A binder for this site on bacterial thioredoxin has to deal with mixed chemistry: the loops present aromatic rings, charged side chains and backbone groups close together. Covering the rings can shield them from water, but any polar group buried along the way needs a new partner.

The binder here is an antibody Fv, numbered sequentially along each chain. All structures and binding effects described are computed, and none is measured.

Target sequence: MNHVQTIEAINEMKEQNDLSLLYISRTQCSVCHALLPQVEELLEEKYPSVAAVHVNADELPEIAGEYSIFTVPVMIVFAEGKEMFRKARFVPMEEFDQQLGKLKEAMEA

Starting design: VH: QITLKESGPTLVKPTQTLTLTCTFSGFSLDETLVWVSWIRQPPGKALEWLASIINEKSAPYNPSLKSRLTVTKDTSKNQVVLTMTNMDPVDTATYYCARLRFGSFDYWGQGTLVTVSS VL: DIQMTQSPSSLSTSVGDRVTITCRASQDISGDLAWYQQKPGKAPKLLIYDDDELESGVASRFSGSGSGTDFTFTISSLQPEDVATYFCQQTITSDLTFGQGTKLEIK

Structure prediction before any mutation:
């Protein structure tokens, strides 16, 4: 998952891809470090067409205000640049897979 | 020592604009995922989130009140200011400022009762 | 928006009893829930964050559990100083919402 440090890079990802994912973490966040490999594995195995970027809120503090981030980790999924849903903190991967899969099918219809 | 304190008028007439100031110490709005928020509580009723601020570029607002609310900050004074327009007797409440850190309100001001009546 | 519904709205019980309060979210909030205690005339006090994590300095008789949409707050043995109103709160979306509160009294 590409690590980016600017709002511009996030906007480029959203504009250039039909489906995209923004993963937001902090440096000192054990939940973030545990969840990230699971998300990467899911995308690689089932959703290789979903573009994804990782932002560390300690490196880009304005991300919290730009996307109304009150806690971490947060995953935000965009379709054609529009936020469709988000998940925060303790994300069950089966539930995320289900919701992302439904969205991908809807985009293909 | 982390503290927050609300200040402003305690009596406002209907249609007037309310301006409240939250003065805080012991932390900075530059800290990652640290917000100052305004929450109100009508007598005997539930808490209602109004707005939060972390920087001047973006401040999320309660959607049902968004057209009446403005939140700004003054970093030189460690202050956050709430402005609420067109006050009505139903807006009578205790107004709190609180620190939102990692998704929870861990420090609260003591609150200020604002009464809206003629 | 996410609606938070608490039950019961009020509860009267005896010192030493186990107290249980529930909070239901209108959609899945994935365990991102806090519990607050509010005594008459005072500001709320954070007791529990992330549905089951005890805030520093909070007595161990308080606990939380749950996930998804259904969450439980428990006082294992009610003490006289626990007379208060208790609120839940979610932070997963871009707007913050509280439960309507549960008033706890000693009979």
């Amino acid at each position: 998952m590409n690590h980016v440090q600017t709002i511009e890079a996030i906007n480029e990802m959203k504009e250039q891809n039909d489906l995209s994912l923004l993963y937001i973490s902090r440096t000192q966040c054990s939940v973030c470090h545990a969840l990230l490999p699971q998300v990467e594995e899911l995308l690689e195995e089932k959703y290789p067409s979903v573009a994804a970027v990782h932002v560390n809120a300690d490196e880009l503090p304005e991300i919290a205000g730009e996307y109304s981030i009150f806690t971490v980790p947060v995953m935000i999924v965009f379709a054609e640049g529009k936020e469709m849903f988000r998940k925060a903190r303790f994300v069950p991967m089966e539930e995320f897979d289900q919701q992302l899969g439904k969205l991908k099918e809807a985009m293909e219809a | 020592q982390i503290t927050l304190k609300e200040s402003g008028p305690t009596l406002v007439k209907p249609t007037q604009t309310l301006t409240l100031t939250c003065t805080f110490s012991g932390f900075s709005l530059d800290e990652t995922l640290v917000w100052v928020s305004w929450i109100r509580q009508p007598p005997g009723k539930a808490l209602e989130w109004l707005a939060s601020i972390i920087n001047e570029k973006s401040a999320p607002y309660n959607p049902s009140l968004k057209s009446r609310l403005t939140v700004t900050k003054d970093t030189s004074k460690n202050q956050v200011v709430l402005t609420m327009t067109n006050m009505d007797p139903v807006d009578t409440a205790t107004y709190y400022c609180a620190r939102l850190r990692f998704g929870s309100f861990d420090y609260w001001g003591q609150g200020t009762l604002v009464t809206v009546s003629s | 928006d996410i609606q938070m519904t608490q039950s019961p709205s009020s509860l009267s019980t005896s010192v030493g009893d186990r107290v249980t309060i529930t909070c239901r979210a209108s959609q899945d909030i994935s365990g991102d829930l806090a519990w607050y205690q509010q005594k008459p005339g005072k500001a709320p006090k954070l007791l529990i964050y992330d549905d089951d994590e005890l805030e520093s300095g909070v007595a161990s008789r308080f606990s939380g559990s749950g996930s998804g949409t259904d969450f439980t707050f428990t006082i294992s043995s009610l003490q006289p100083e626990d007379v208060a109103t208790y609120f839940c709160q979610q932070t997963i979306t871009s707007d913050l919402t509280f439960g309507q509160g549960t008033k706890l009294e000693i009979k």

At the outset, heavy-chain Trp35, Pro60 and Leu100 and light-chain Leu96 surround target Phe70, while light-chain Asp50 pairs with target Arg89. Each variant is compared with the baseline, the best design so far.

## Heavy-chain position 60

What does heavy-chain p.Pro60Thr do? It is predicted to be damaging and is dropped. This CDR-H2 proline rests against target Phe70, and threonine may sacrifice both nonpolar contact and loop rigidity, though the variant has no reliable pose to confirm this.

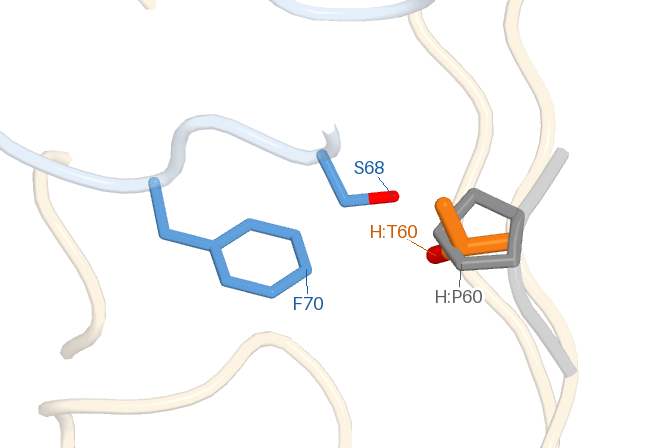
Heavy-chain p.Pro60Thr is overlaid on the baseline pose near target Ser68 and Phe70, with the old side chain gray, the new orange and target residues blue. Throughout, dashed lines are the polar contacts of just the one model drawn; the description keeps to bonds found in a majority of the models.

## Light-chain position 93

How does light-chain p.Thr93Tyr fare? Predicted affinity increases, making this the baseline. Threonine in CDR-L3 only grazes target Phe70, whereas tyrosine lies against target Arg86 and hydrogen-bonds to its backbone. Light-chain Asp28 and Ile92 also engage target Lys87. The longer reach plausibly outweighs some packing lost at target Phe70 and Phe90.

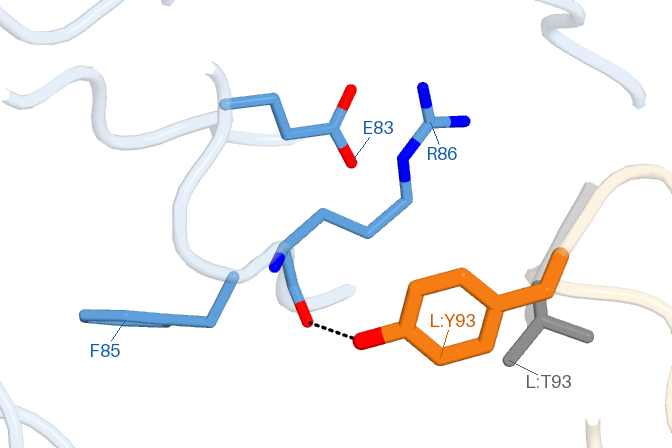
Light-chain p.Thr93Tyr is shown with target Glu83, Phe85 and Arg86.

## An edit in each chain

What follows from heavy-chain p.Asp30Ser + light-chain p.Tyr93Glu? Computed binding goes down sharply, and neither is kept. Heavy-chain Asp30 has no stable target contact, so removing the tyrosine from target Arg86 is the likelier cause. However, the edits are not separated and the new pose is uncertain.

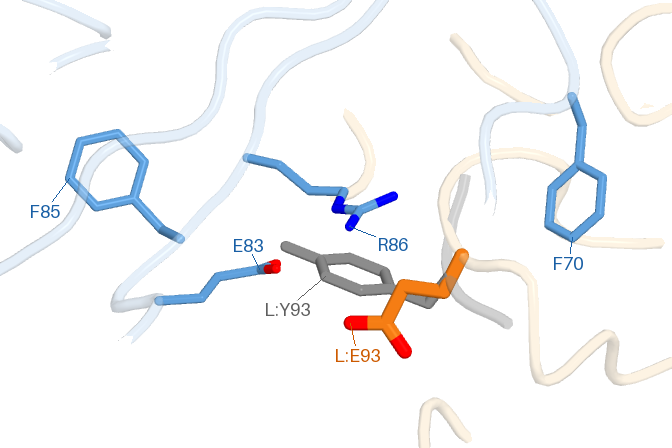
Light-chain p.Tyr93Glu is overlaid on the baseline pose near target Phe70, Glu83, Phe85 and Arg86.

## Light-chain position 95

Does light-chain p.Asp95Ser matter? It is expected to reduce affinity, so aspartate stays. Neither side chain touches the target consistently, and heavy-chain Pro60 even regains contact with target Phe70. The contacts leave this result unexplained.

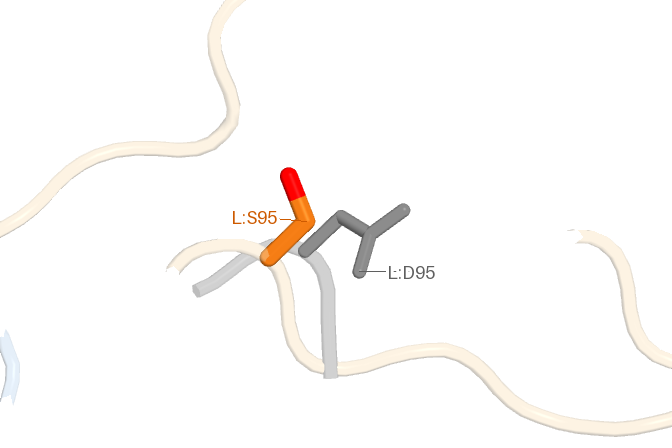
Light-chain p.Asp95Ser has no target residue close enough to draw.

## Heavy-chain position 54

What about heavy-chain p.Ile54Arg? The edit is predicted to be advantageous and is carried forward. Isoleucine only brushes target Ala64 and Gly65, while arginine settles against both and hydrogen-bonds to the backbone of target Pro61. A long side chain with a donor tip seems to suit this helix. Meanwhile, packing on target Arg26 passes from heavy-chain Thr32 and Leu33 to Phe102.

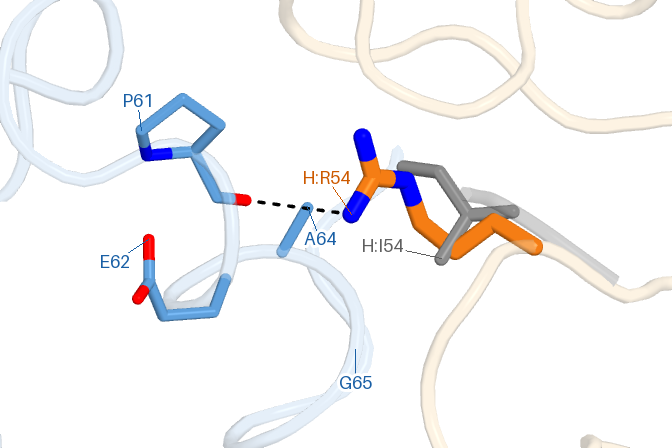
Heavy-chain p.Ile54Arg appears beside target Pro61, Glu62, Ala64 and Gly65.

## Light-chain position 91

What is the effect of light-chain p.Thr91Ser? Predicted affinity decreases, and the baseline stands. Serine sits more closely against target Phe70, but heavy-chain Trp35 loses its contact with target Ser68 and its hydrogen bond to the target Ile69 backbone. Removing a methyl group may shift the surrounding fit.

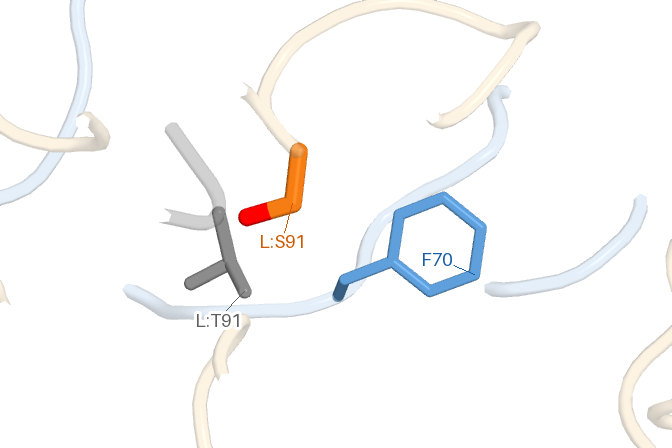
Light-chain p.Thr91Ser is drawn with target Phe70.

## Edits across four loops

How does heavy-chain p.Thr32Ala + p.Glu56Ser + light-chain p.Gly31Asp + p.Thr91Ser compare? It is expected to be a much stronger binder, and all four edits enter the baseline.

Light-chain Asp31 forms a salt bridge with target Arg89, where glycine offers a backbone hydrogen bond, and also meets target Phe90. Light-chain Ser30 now engages both, and Ser91 contacts target Phe70. Heavy-chain Ser56 keeps target Gly65 but leaves Glu62, possibly relieving repulsion between acids. Heavy-chain Ala32 still touches target Asp58 without threonine's hydrogen bond. Better charge matching is a reasonable inference, but no single edit can take the credit.

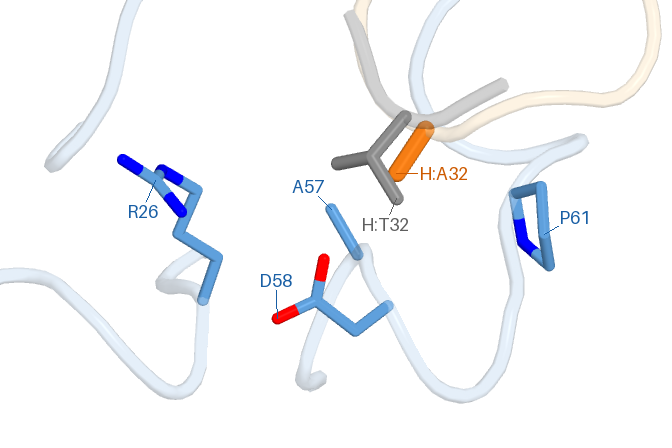
Heavy-chain p.Thr32Ala is shown among target Arg26, Ala57, Asp58 and Pro61.

## CDR-L1 and CDR-L3

What comes of light-chain p.Ser30Tyr + p.Asp31Ile + p.Asp32His + p.Asp95Phe? The set is predicted to be highly damaging and is discarded. Tyr30 loses serine's hydrogen bond to the target Phe90 backbone, and Ile31 touches target Arg89 without pairing its charge. His32 adds a hydrogen bond to target Thr71, while Phe95 hardly reaches target Phe70. Added bulk appears a poor substitute for the lost polar contacts.

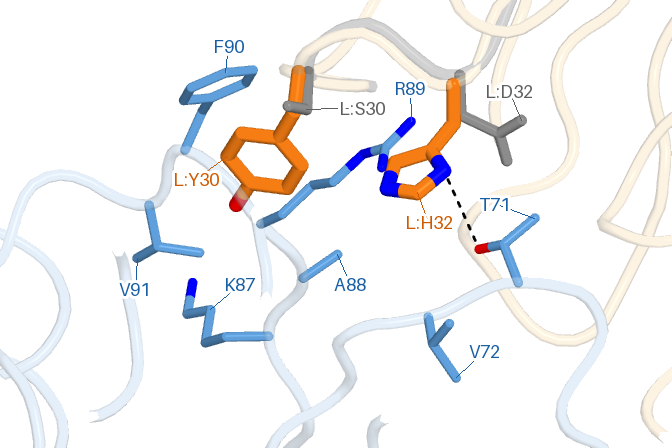
Light-chain p.Ser30Tyr + p.Asp32His is shown near target Thr71, Ala88, Arg89 and Phe90.

## Heavy-chain position 103

How does the interface respond to heavy-chain p.Gly103Val? Predicted affinity decreases steeply, so glycine remains. Its backbone hydrogen-bonds to that of target Phe70. A branched side chain probably obstructs this close approach by CDR-H3, although the variant cannot be placed reliably.

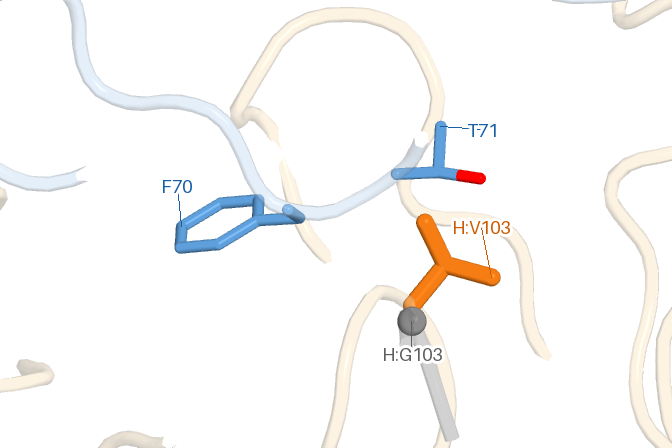
Heavy-chain p.Gly103Val is overlaid on the baseline pose beside target Phe70 and Thr71.

## Position 95 in a new setting

What does light-chain p.Asp95Ser do on the current baseline? Computed binding again goes down, and the edit is set aside. Both residues merely skim target Phe70, offering no clear explanation.

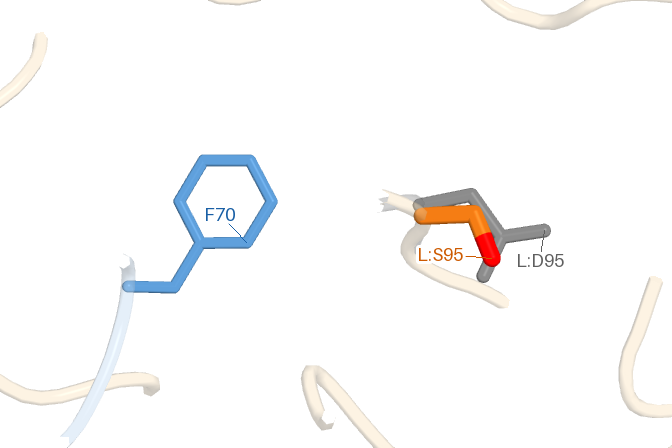
Light-chain p.Asp95Ser appears with target Phe70.

## Light-chain position 31

What happens with light-chain p.Asp31Gln? This variant is expected to be a far weaker binder and is not kept. Glutamine preserves contact with target Phe90 but loses the salt bridge to Arg89, suggesting that the negative charge matters here. Heavy-chain Ala32 also loses touch with target Asp58.

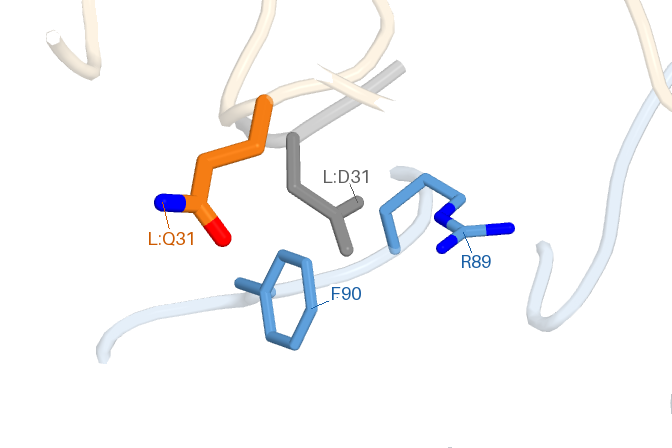
Light-chain p.Asp31Gln is drawn beside target Arg89 and Phe90.

## Heavy-chain position 56

Where does heavy-chain p.Ser56Ile lead? It is expected to reduce affinity, leaving the baseline unchanged. Serine rests on target Gly65, while isoleucine makes no lasting contact. Its branched, nonpolar shape may fit poorly against the helix.

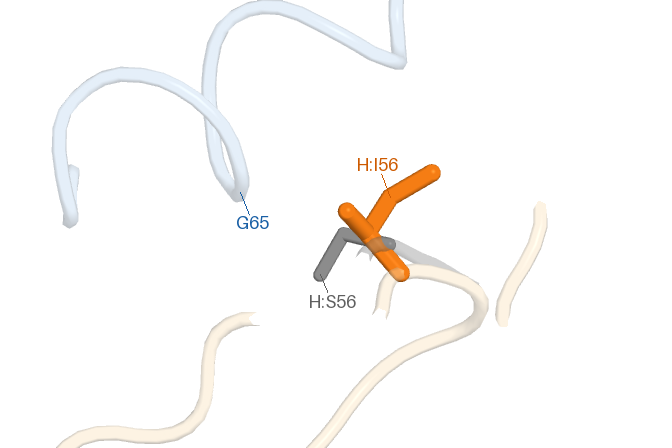
Heavy-chain p.Ser56Ile is shown with target Gly65.

## The heavy-chain loops and CDR-L2

What results from heavy-chain p.Ala32Ser + p.Ser58Thr + p.Gly103Gln + light-chain p.Asp50Ile? Computed binding goes down greatly, and none is retained. In the baseline, heavy-chain Ala32 touches target Asp58 and heavy-chain Ser58 grazes target Gly65. The other edits remove the glycine beside target Phe70 and an acid paired with target Arg89. Either loss could matter, but no dependable pose settles the question.

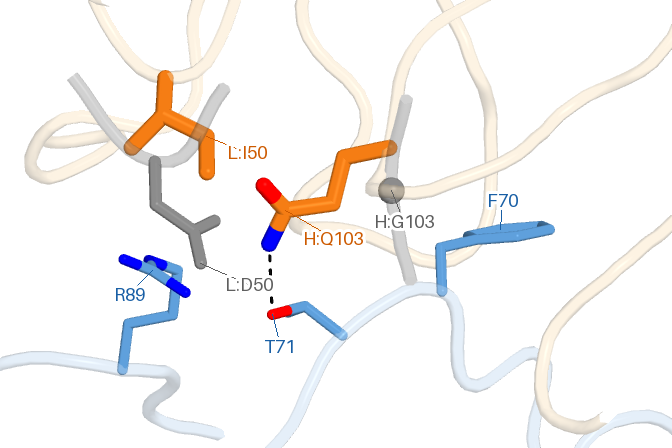
Heavy-chain p.Gly103Gln + light-chain p.Asp50Ile appears with target Phe70, Thr71 and Arg89.

## Neighbors in CDR-H1

How does heavy-chain p.Ala32Gly + p.Leu33Lys perform? The pair is predicted to be severely damaging and is dropped. Alanine contacts target Asp58, and leucine covers target Ile69 and Val72. Lysine would bring charge to that nonpolar patch, and glycine could loosen the loop. With the pose unresolved, both ideas remain inferences.

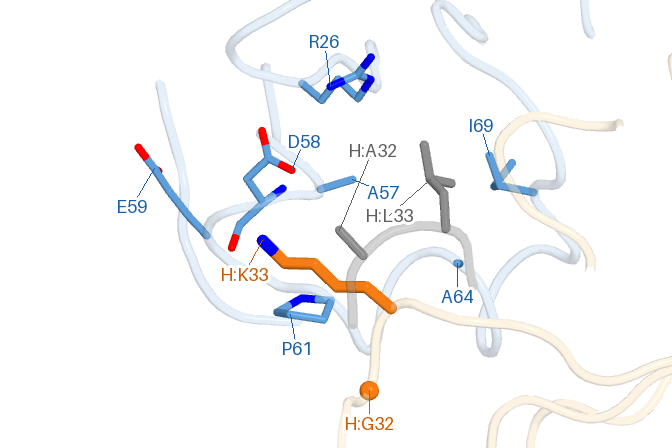
Heavy-chain p.Ala32Gly + p.Leu33Lys is overlaid on the baseline pose near target Arg26, Asp58 and Ile69.

## Neighbors in CDR-L3

What does light-chain p.Asp95Ser + p.Leu96Val change? It is expected to enhance affinity and becomes the baseline. Position 95 still skims target Phe70, and valine packs against the ring as leucine does, so the contacts do not explain the gain. Since p.Asp95Ser alone lowers predicted affinity on the same baseline, valine probably supplies the benefit, at least alongside serine.

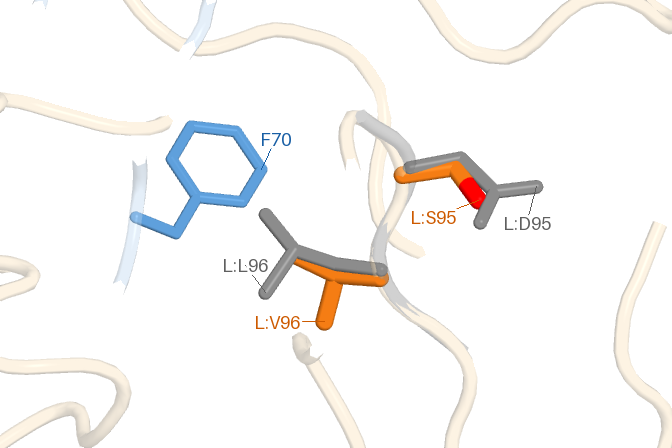
Light-chain p.Asp95Ser + p.Leu96Val is drawn with target Phe70.

## Light-chain position 28

How does light-chain p.Asp28Tyr fare? It is predicted to be tolerated, with essentially no change, so the baseline stays. Aspartate lies near the like charge of target Glu95, whereas tyrosine contacts target Pro92 and hydrogen-bonds to the target Phe90 backbone. Why this brings no net gain is unclear.

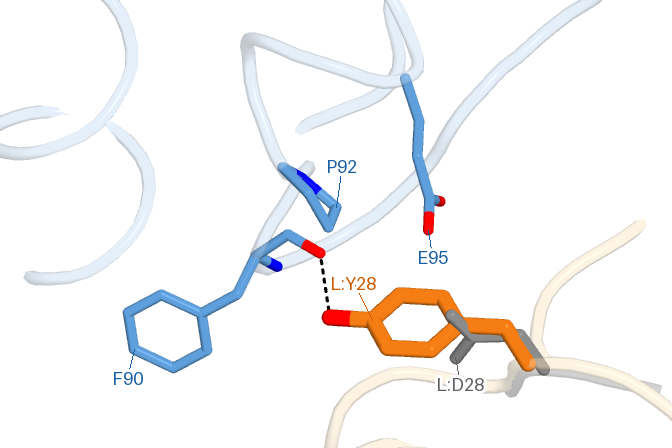
Light-chain p.Asp28Tyr is shown near target Phe90, Pro92 and Glu95.

## What the predictions favor

The best design carries heavy-chain p.Thr32Ala + p.Ile54Arg + p.Glu56Ser and light-chain p.Gly31Asp + p.Thr91Ser + p.Thr93Tyr + p.Asp95Ser + p.Leu96Val. It is expected to be a much stronger binder than the start.

Final design: VH: QITLKESGPTLVKPTQTLTLTCTFSGFSLDEALVWVSWIRQPPGKALEWLASIRNSKSAPYNPSLKSRLTVTKDTSKNQVVLTMTNMDPVDTATYYCARLRFGSFDYWGQGTLVTVSS VL: DIQMTQSPSSLSTSVGDRVTITCRASQDISDDLAWYQQKPGKAPKLLIYDDDELESGVASRFSGSGSGTDFTFTISSLQPEDVATYFCQQSIYSSVTFGQGTKLEIK

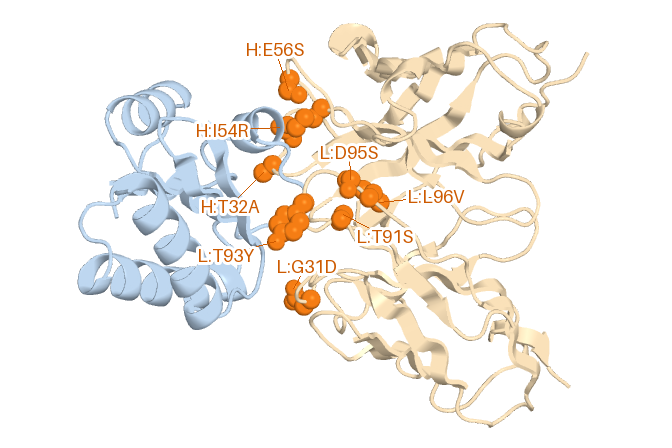
The final complex shows the target in pale blue and the binder in pale orange, with side chains that differ from the start as orange spheres.

The predictions favor a largely nonpolar enclosure for target Phe70, built from heavy-chain Trp35, Pro60 and Leu100 and light-chain Val96, with heavy-chain Gly103 making the backbone contact. Beside it, heavy-chain Leu33 covers target Ile69 and Val72.

Around this core, they favor acids at light-chain positions 31 and 50 for target Arg89, and tyrosine at light-chain 93 along the target strand from Arg86 to Ala88. The target helix appears to suit a long hydrogen-bond donor at heavy-chain 54 and a small residue at 56.

They argue against bulk at heavy-chain 103, removing the acids facing target Arg89 and, less certainly, charge at heavy-chain 33 or light-chain 93. Serines at light-chain 91 and 95 lower predicted affinity when introduced alone, so they are supported only together with their accompanying edits.